# Reading an interface on an HxlR-family regulator, mutation by mutation

The target is a DNA-binding transcriptional regulator of the HxlR family, from Verrucomicrobiota; the sequence may be one domain of it. Such proteins typically bind DNA through a winged helix-turn-helix fold.

Target sequence: MKRAVGEKEGAKGASGRRSPCPVACSLDLMGDRWTLLVVRDLMMGAERFKEITASPEGIPTNILSDRLGRLLESGVVVQVAAADGSRHPAYRLTEKGRELIPVLGAMRDWGLKWEEGTRVMAGREG

The site combines greasy and charged ground. Target helices supply Arg40, Asp41, Met43, Met44, Glu51, Ala54, Leu104 and Arg108. Loops add Gly45, Ala46, Glu47, Ser55 and Pro56, and a strand adds Arg92.

The binder is a 66-residue minibinder.

Starting sequence: SEERRREIATILKVMKKYGENPNFQILMMFFPKDPTLYTKKERKYLLILIKNFLRREREAEAARNQ

Structure prediction before any mutation:
């Protein structure tokens, strides 16, 4: 459900908004150490809960469940039927979610430039 | 191990065949380009993602032929 910014009176009613700043609003959704990694995994083609837990960072299952719920509620992620015939749902980025790809790319580029270990892992001639 | 060698060879073949594919390039944004540098966990994870990538490419091709 895409909620209009017109949240209730009392500042942080049901919407939880602290500020209309778009960076602040984005951080209210994705400002923890896990949510953007879930988005990254989905953009790389992970589809099922179990596949996301297989990522090298090792997201705890209770955290993943919570973060997927938030991403579903915000319209960043959608559940779809698995095209390979599995009865378990698959998760996909929506168009809204795919617009986070350039954001993750900017973070990657910044990390490669300023975090020395990542520069080595980036493989120059690639 | 022999399993490790097979996994690396599989990854390298896919990288060679699909290196210019835009969806594959997105997939590879966060993996080192040399799969001999991967941990076992990284290799296994990339193989899962490759399987999904190949399936989705086949589905996309089939949809374009509709």
């Amino acid at each position: 459900m895409k909620r209009a910014v017109g949240e209730k009176e009392g500042a942080k009613g049901a919407s939880g908004r602290r500020s209309p700043c778009p960076v602040a609003c984005s951080l209210d959704l994705m400002g923890d150490r896990w949510t953007l990694l879930v988005v990254r995994d989905l953009m790389m083609g992970a589809e099922r809960f179990k596949e996301i837990t297989a990522s090298p960072e090792g997201i705890p299952t209770n955290i993943l469940s919570d973060r997927l719920g938030r991403l579903l509620e915000s319209g960043v992620v959608v559940q779809v039927a698995a095209a390979d015939g599995s009865r378990h749902p698959a998760y996909r980025l929506t168009e809204k979610g795919r617009e986070l790809i350039p954001v993750l790319g900017a973070m990657r580029d910044w990390g490669l430039k300023w975090e020395e270990g990542t520069r080595v892992m980036a493989g120059r001639e690639g | 191990s022999e399993e490790r060698r097979r996994e690396i060879a599989t990854i390298l073949k896919v990288m060679k065949k699909y290196g210019e594919n835009p969806n594959f390039q997105i997939l590879m944004m966060f993996f080192p380009k040399d799969p001999t540098l991967y941990t076992k966990k990284e290799r296994k994870y990339l193989l899962i993602l490759i399987k999904n990538f190949l399936r989705r490419e086949r589905e996309a091709e089939a949809a374009r032929n509709q």

Its Phe30 and Phe31, in a loop, meet the target's methionines. On its third helix, Tyr45 and Leu49 sit among Asp41, Met44 and Pro56, while Asn52, Arg55 and Arg56 face Glu47 and Glu51.

Structures and outcomes here are all computed, none measured, so read every binding effect as a prediction from models. Each variant is compared with the incumbent, the best design so far.

## Phe30 to Tyr, Ile48 to Phe, Arg55 to Tyr

Problem: Gain, loss or no change from tyrosine in place of loop residue Phe30, with phenylalanine for Ile48 and tyrosine for Arg55 on helix 3?

Solution: A large predicted loss; the starting design stays the incumbent. There, Phe30 nestles among target residues Arg40, Met43, Met44, Leu104 and Arg108, Ile48 touches Glu51, and Arg55 forms a salt bridge with Glu47. The variant's modelled placement is too uncertain to read new contacts. Losing Arg55's charge opposite Glu47 may contribute, but the three mutations cannot be separated.

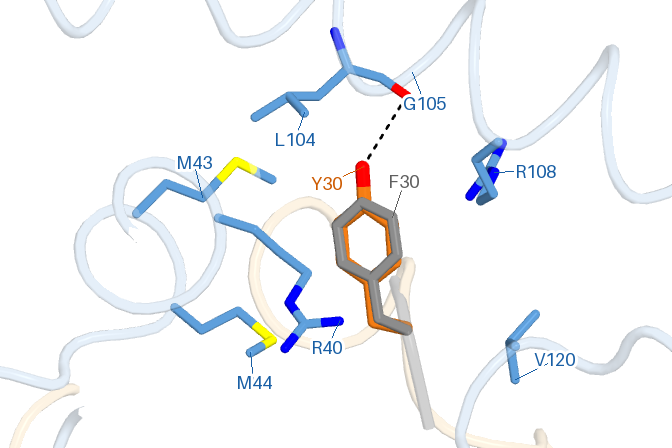
Tyrosine (orange) in place of the binder's Phe30 (gray), near target residues Met43, Met44, Leu104 and Arg108 (blue). Each close-up shows one of several predicted models, with close polar atoms joined by dashes; the discussion ignores those that don't recur across predictions.

## Leu27 to Ala, Asn52 to Trp, Arg56 to Tyr

Problem: If you put alanine in place of Leu27 on helix 2, and tryptophan for Asn52 and tyrosine for Arg56 on helix 3, what outcome for binding would you anticipate?

Solution: A steep predicted decline, so the incumbent stands. Its Leu27 only grazes Met44, but Asn52 hydrogen-bonds to Glu51 and to the backbone of Gly45, and Arg56 pairs with Glu47. The variant has no reliable modelled pose. Bulky aromatics probably replace those polar and charged partnerships poorly, though no single mutation can be blamed.

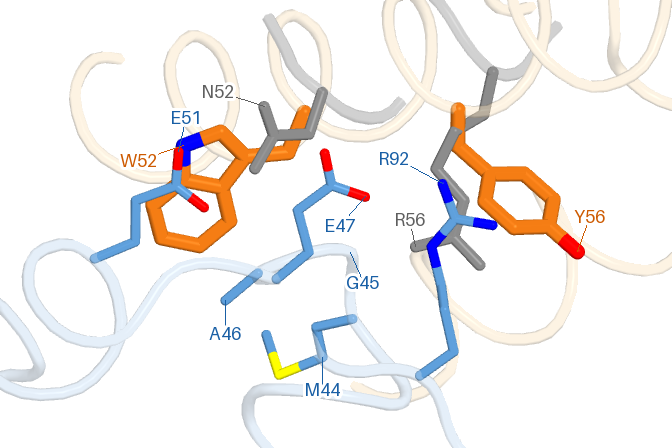
Tryptophan for Asn52 and tyrosine for Arg56, near target residues Gly45, Glu47, Glu51 and Arg92.

## Leu49 to Met, Glu59 to Asp

Problem: Is it correct to say that methionine in place of Leu49 and aspartate in place of Glu59, both on helix 3, outperform the incumbent in binding the target?

Solution: Incorrect; the variant is predicted to bind less well, and the incumbent is kept. Met49 keeps Leu49's neighbors, Met44, Gly45 and Ala46, and the binder's Tyr45 even gains contact with Met44. Asp59 loses a faint touch on Ala83. These contacts do not explain the decline.

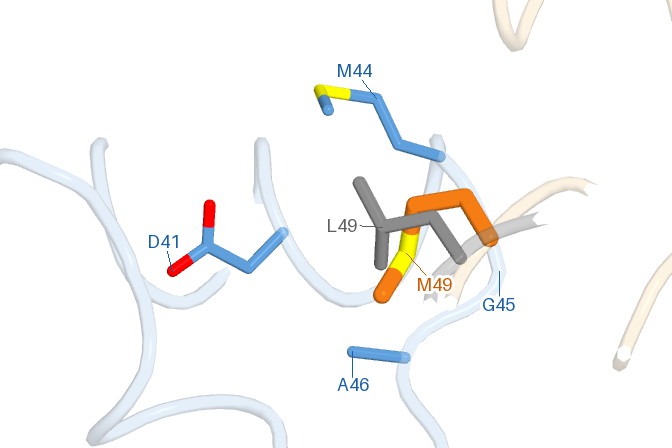
Methionine in place of Leu49, near target residues Met44, Gly45 and Ala46.

## Phe30 to Asn, Leu49 to Ile, Arg56 to Gln

Problem: Is asparagine in place of Phe30, with isoleucine for Leu49 and glutamine for Arg56, expected to be affinity-enhancing or affinity-reducing?

Solution: Expected to be strongly reducing; the incumbent remains. Phe30 fills the Met43, Met44 and Leu104 pocket, Leu49 covers Met44 to Ala46, and Arg56 pairs with Glu47. The model finds no dependable pose for the variant. Small, polar asparagine is likely a poor substitute in a greasy pocket, and glutamine has no charge to offer Glu47, but the shares are unknown.

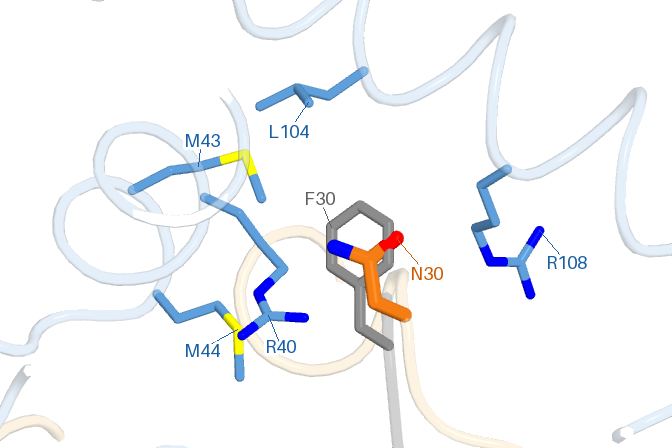
Asparagine in place of Phe30, near target residues Arg40, Met43, Met44, Leu104 and Arg108.

## Ile26 to Leu, Lys33 to Pro

Problem: Gain, loss or no change from leucine in place of Ile26 on helix 2 and proline in place of Lys33 in the following loop?

Solution: A predicted gain; this variant becomes the incumbent, carrying Leu26 and Pro33 forward. Ile26 lies on Met43, and Leu26 keeps that contact while also reaching Ile101. Position 33 has no steady target contact before or after. The added greasy contact may help, though proline's share is unresolved.

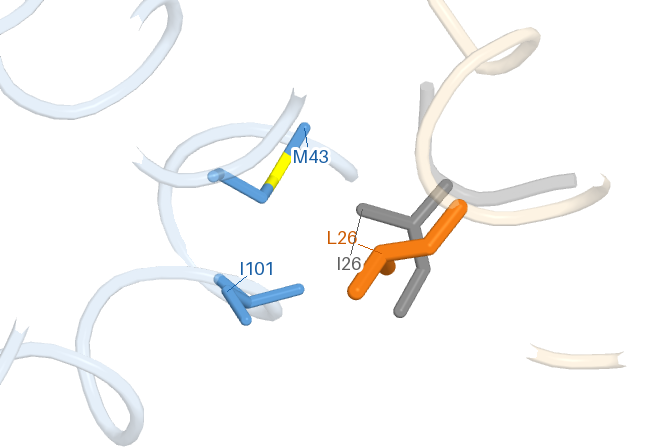
Leucine in place of Ile26, near target residues Met43 and Ile101.

## Leu12 to Arg, Leu26 to Ile

Problem: If you tried arginine in place of Leu12 on helix 1 while returning Leu26 to isoleucine, what outcome for binding would you anticipate?

Solution: A predicted decline, leaving the incumbent in place. Ile26 retains Met43 but gives up Ile101, while position 12 touches nothing on the target either way. The lost greasy contact is a plausible cause, but a charge at position 12 could also disturb the binder itself.

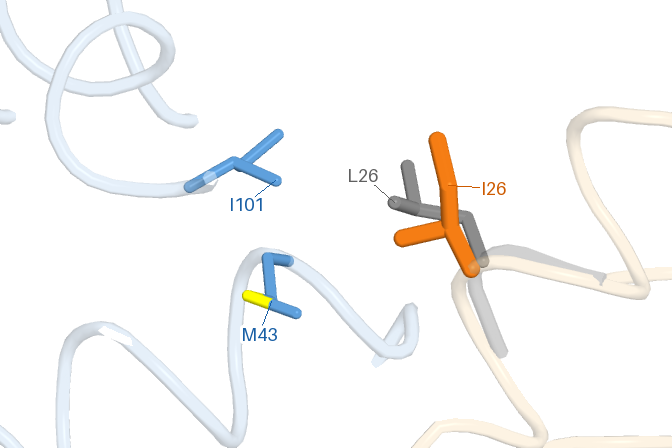
Isoleucine in place of Leu26, near target residues Met43 and Ile101.

## Glu42 to Gln, Tyr45 to Phe

Problem: Is it correct to say that glutamine in place of Glu42 and phenylalanine in place of Tyr45, both on helix 3, outperform the incumbent in binding the target?

Solution: Correct; the variant is predicted to bind better, and both mutations carry forward. Gln42 stays on Pro56 but loses Met121 and a salt bridge with Arg119. Phe45 gives up Tyr45's hydrogen bond to Asp41, yet lies against Asp41, Ala54, Ser55 and Pro56. The improvement despite lost polar contacts suggests that greasy packing matters more here, though the pair is tested together.

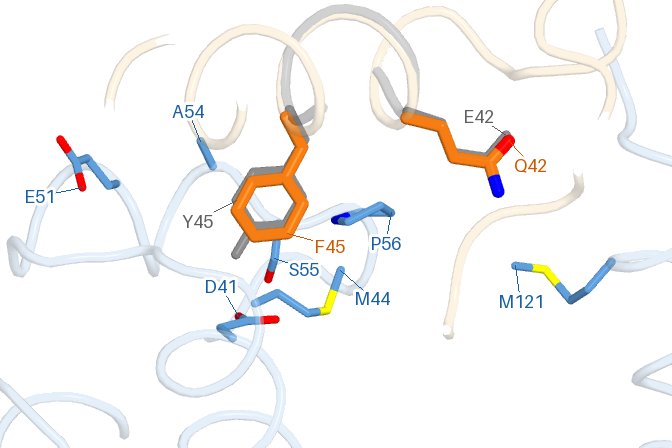
Phenylalanine for Tyr45 and glutamine for Glu42, near target residues Asp41, Ala54, Ser55 and Pro56.

## Pro32 to Ser, Leu37 to Tyr, Arg56 to Asn

Problem: Is serine in place of Pro32, with tyrosine for Leu37 in the same loop and asparagine for Arg56 on helix 3, expected to be affinity-enhancing or affinity-reducing?

Solution: Expected to be strongly reducing; the incumbent holds. Tyr37 gains contact with Val120 and a backbone-to-backbone hydrogen bond with Gly123. Asn56, however, merely brushes Glu47, where Arg56 forms a salt bridge, and Asn52 also leaves Glu47. The missing charge pair is a reasonable suspect, but Pro32, without steady target contact, changes too.

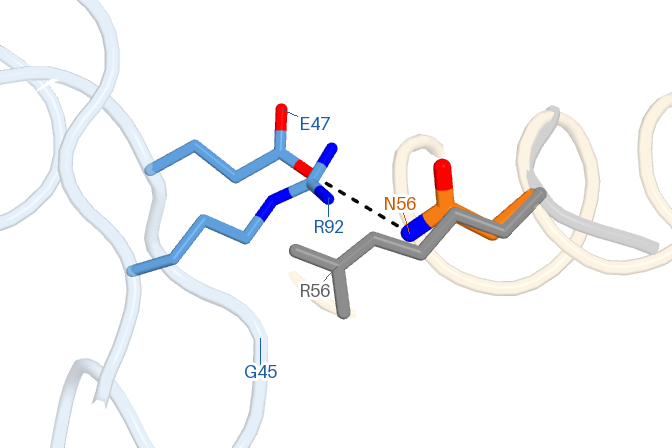
Asparagine in place of Arg56, near target residues Gly45, Glu47 and Arg92.

## Leu37 to Tyr, Thr39 to Ser

Problem: Gain, loss or no change from tyrosine in place of Leu37 and serine in place of Thr39, both in the loop before helix 3?

Solution: Essentially no predicted change, and the incumbent is retained. Leu37 has a slight touch on Gly123; Tyr37 has an equally slight one on Val120. Position 39 makes no steady contact either way. With so little contact at stake, a flat result is unsurprising, and it hints that Tyr37 is not the main trouble in the previous variant.

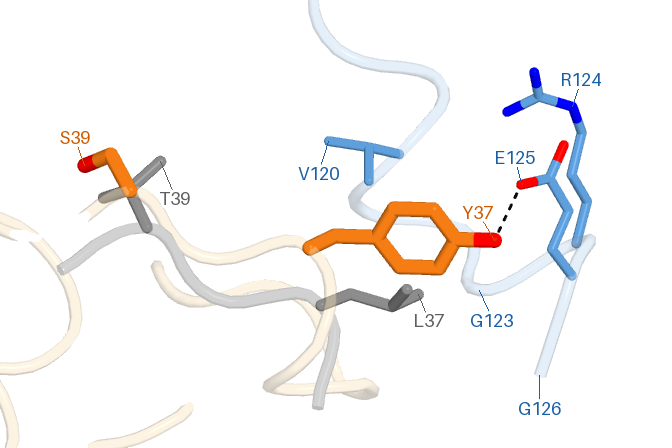
Tyrosine for Leu37 and serine for Thr39, near target residues Val120, Gly123 and Arg124.

## Leu26 to Gln, Phe45 to Ile

Problem: If you tried glutamine in place of Leu26 and isoleucine in place of Phe45, what outcome for binding would you anticipate?

Solution: A large predicted decline; the incumbent stays. Gln26 keeps Met43 and Ile101 and adds a side-chain hydrogen bond to Met43's backbone. Ile45 holds Ser55 and Pro56 but loses Asp41 and Ala54. The smaller, non-aromatic side chain probably covers less surface, although polar Gln26 may contribute.

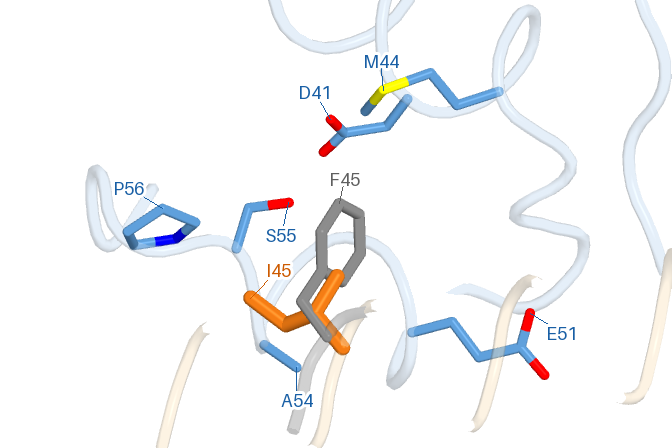
Isoleucine in place of Phe45, near target residues Asp41, Ala54, Ser55 and Pro56.

## Phe30 to Tyr, Gln42 to Glu, Asn52 to Ser

Problem: Is it correct to say that tyrosine in place of Phe30, glutamate in place of Gln42 and serine in place of Asn52 outperform the incumbent in binding the target?

Solution: Incorrect; the variant is predicted to be far weaker, and the incumbent survives. Tyr30 hydrogen-bonds to Leu104's backbone but no longer packs against that residue. Glu42 regains the Arg119 salt bridge. Ser52 keeps its bond to Gly45's backbone but loses Glu47 and Glu51. Arg55 now pairs with Glu51 but sits near Arg48, a like charge. Shorter Ser52 may simply reach too little; the mutations remain entangled.

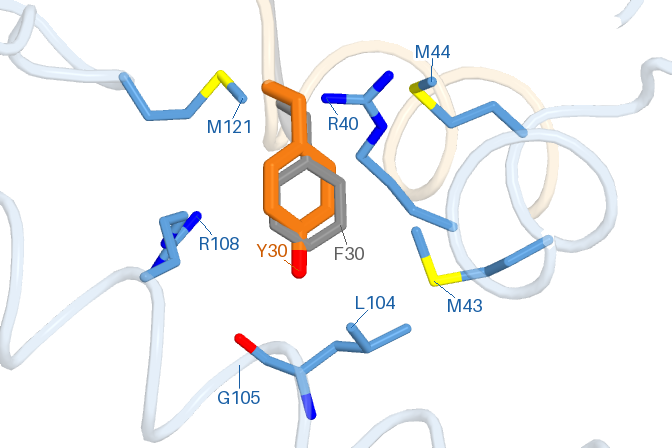
Tyrosine in place of Phe30, near target residues Met43, Met44, Leu104 and Arg108.

## Lys41 to Tyr, Phe45 to Val

Problem: Is tyrosine in place of Lys41, with valine in place of Phe45, expected to be affinity-enhancing or affinity-reducing?

Solution: Expected to be strongly reducing, so the incumbent continues. Tyr41 adds Ala54 to Lys41's contact with Pro56, and its side chain hydrogen-bonds to the backbones of Ala54 and Ser55. Val45 only skims Ala54, abandoning Asp41, Ser55 and Pro56. Valine's small size probably leaves that surface uncovered, and the new bonds do not rescue the prediction.

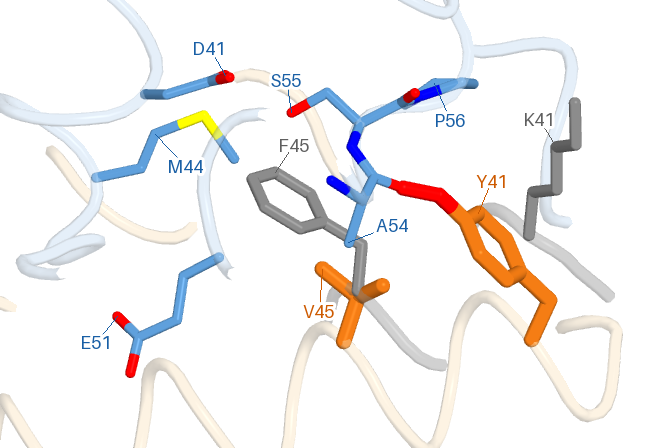
Valine for Phe45 and tyrosine for Lys41, near target residues Asp41, Ala54, Ser55 and Pro56.

## Phe30 to Tyr, Gln42 to Leu, Leu49 to Tyr

Problem: Gain, loss or no change from tyrosine in place of both Phe30 and Leu49, with leucine in place of Gln42?

Solution: A large predicted loss; the incumbent is unchanged. It has Phe30 on the methionine patch, Gln42 on Pro56 and Leu49 on Met44, Gly45 and Ala46. The variant's pose is too doubtful to show what replaces them. Larger, more polar Tyr49 may suit its greasy spot badly, but nothing here isolates it.

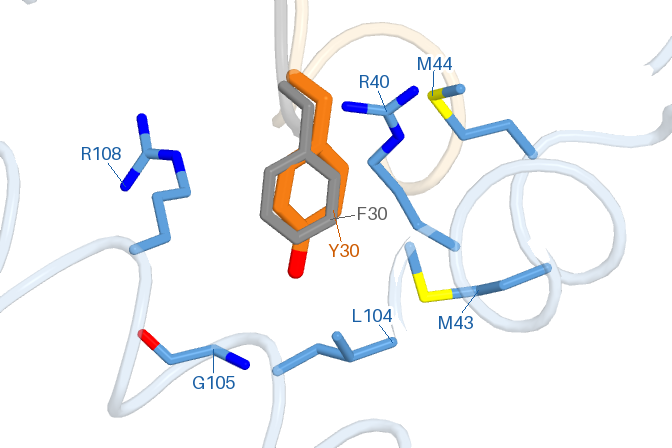
Tyrosine in place of Phe30, near target residues Arg40, Met43, Met44 and Leu104.

## Phe45 to Glu, Leu49 to Met

Problem: If you tried glutamate in place of Phe45 and methionine in place of Leu49, what outcome for binding would you anticipate?

Solution: A severe predicted decline, and the incumbent remains. Phe45 covers Asp41, Ala54, Ser55 and Pro56; Leu49 covers Met44, Gly45 and Ala46. No trustworthy pose emerges for the variant. Glutamate would bring negative charge toward Asp41, a likely penalty, though Met49 changes alongside it.

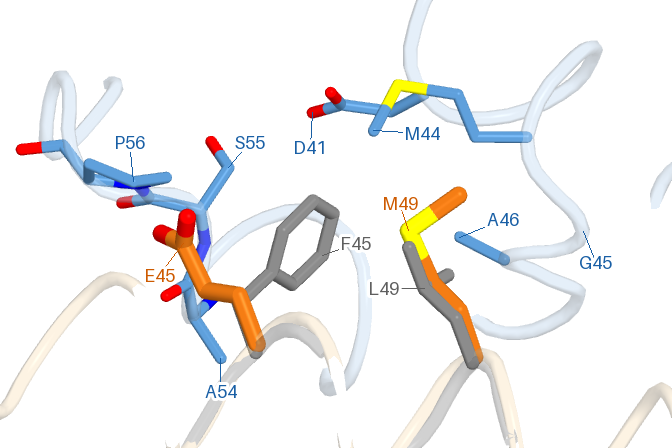
Glutamate for Phe45 and methionine for Leu49, laid onto the earlier design's pose, near target residues Asp41, Met44 and Pro56.

## Leu26 to Phe, Lys41 to Ser

Problem: Is it correct to say that phenylalanine in place of Leu26 and serine in place of Lys41 outperform the incumbent in binding the target?

Solution: Incorrect; the variant is predicted to be weaker, and the incumbent stays. Phe26 still meets Met43 and Ile101, and Ser41 still meets Pro56. Pro33 even gains Met121, and Phe45 gains Ala46. The contacts give no reason for the decline.

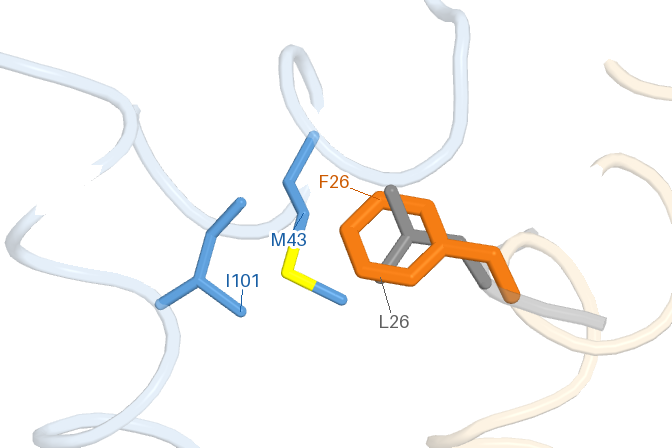
Phenylalanine in place of Leu26, near target residues Met43 and Ile101.

## Phe31 to Leu, Leu49 to Phe

Problem: Is leucine in place of loop residue Phe31, with phenylalanine in place of Leu49, expected to be affinity-enhancing or affinity-reducing?

Solution: Expected to be strongly reducing; the incumbent persists. Leu31 still touches Met44, and Phe49 still touches Met44, Gly45 and Ala46. Identical contact partners can hide a poorer fit, and a bulkier ring at position 49 is one possible cause, but the contacts do not settle it.

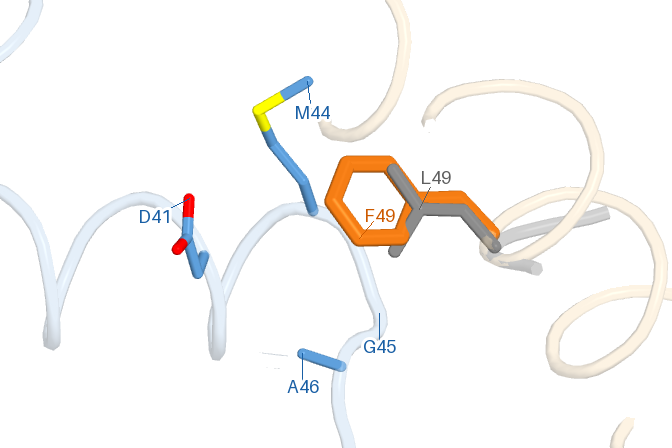
Phenylalanine in place of Leu49, near target residues Met44, Gly45 and Ala46.

## Thr10 to Tyr, Gln25 to Lys, Leu46 to Ala

Problem: Gain, loss or no change from tyrosine in place of Thr10 on helix 1, lysine for Gln25 on helix 2 and alanine for Leu46 on helix 3?

Solution: A predicted gain; all three mutations carry forward in a new incumbent. None of these positions steadily touches the target, before or after. The only added contact is elsewhere, from unchanged Leu37 to Val120. The benefit may come through the binder's own folding or solubility, but the contacts cannot show that.

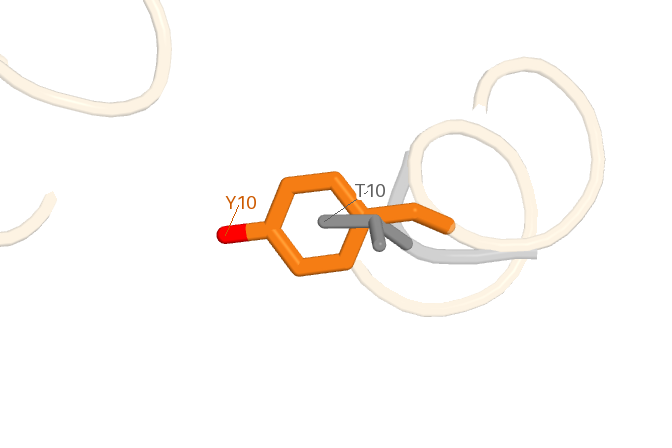
Tyrosine in place of Thr10, with no target residue close enough to be drawn.

## Leu27 to Tyr, Lys41 to Arg

Problem: If you tried tyrosine in place of Leu27 and arginine in place of Lys41, what outcome for binding would you anticipate?

Solution: A large predicted decline, so the incumbent is kept. Tyr27 grazes Met44 just as Leu27 does. Arg41 stays on Pro56 and hydrogen-bonds to the backbones of Thr53, Ser55 and Pro56. Phe45 gains Ala46, but Pro32 loses Met121 and Leu37 loses Val120. Those loop losses may matter, yet they hardly account for so large a drop.

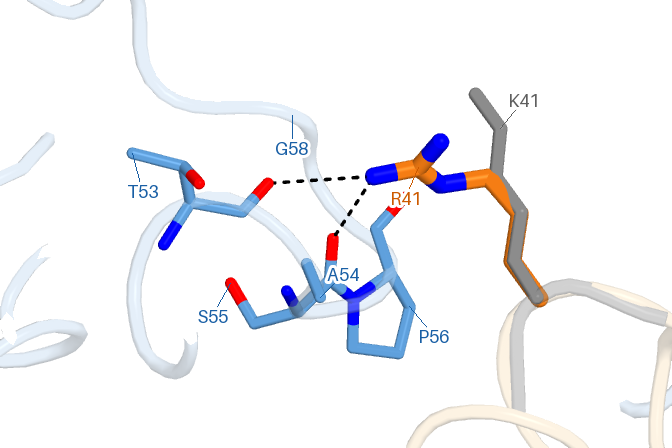
Arginine in place of Lys41, near target residues Thr53, Ser55 and Pro56.

## The final design

The best design is the variant with Tyr10, Lys25 and Ala46, which also carries Leu26, Pro33, Gln42 and Phe45. It is predicted to bind far better than the start, with a confidently modelled interface.

Final sequence: SEERRREIAYILKVMKKYGENPNFKLLMMFFPPDPTLYTKKQRKFALILIKNFLRREREAEAARNQ

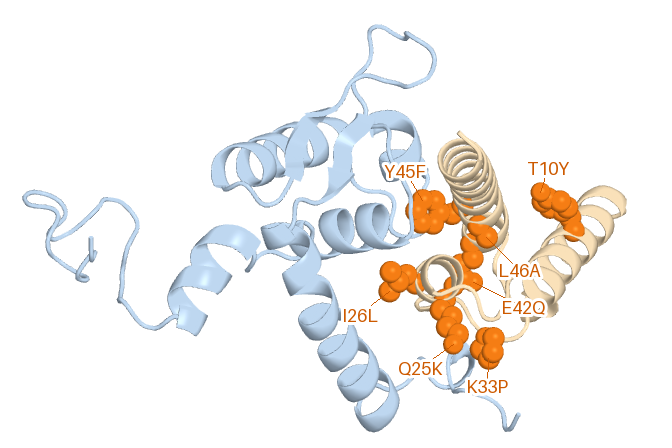
The whole final complex, target pale blue and binder pale orange, with side chains that differ from the start as orange spheres.

## What this target wants from a binder

The predictions favor a greasy core flanked by charge. Keep phenylalanine at position 30, against Met43, Met44 and Leu104: every variant with tyrosine or asparagine there falls far behind, though always with other mutations. At 45, favor an aromatic: phenylalanine arrives in a gain, while isoleucine, valine and glutamate appear only in large losses. Leucine is the safest choice at 49, where methionine, isoleucine, tyrosine and phenylalanine all accompany declines. Leucine also looks best at 26, beside Met43.

Around this core, keep Asn52 for Gly45 and Glu51, and Arg55 and Arg56 for Glu47. Replacements there coincide with large predicted losses, never in isolation. Lysine at 41 and glutamine at 42, both on Pro56, are likewise the better-supported choices. Position 37 seems more tolerant.

Avoid trading greasy cover for polar groups, or assuming that an extra hydrogen bond must help: several variants gain one and are still predicted to be weaker. Finally, look beyond the interface, since mutations without target contact accompany one of the gains.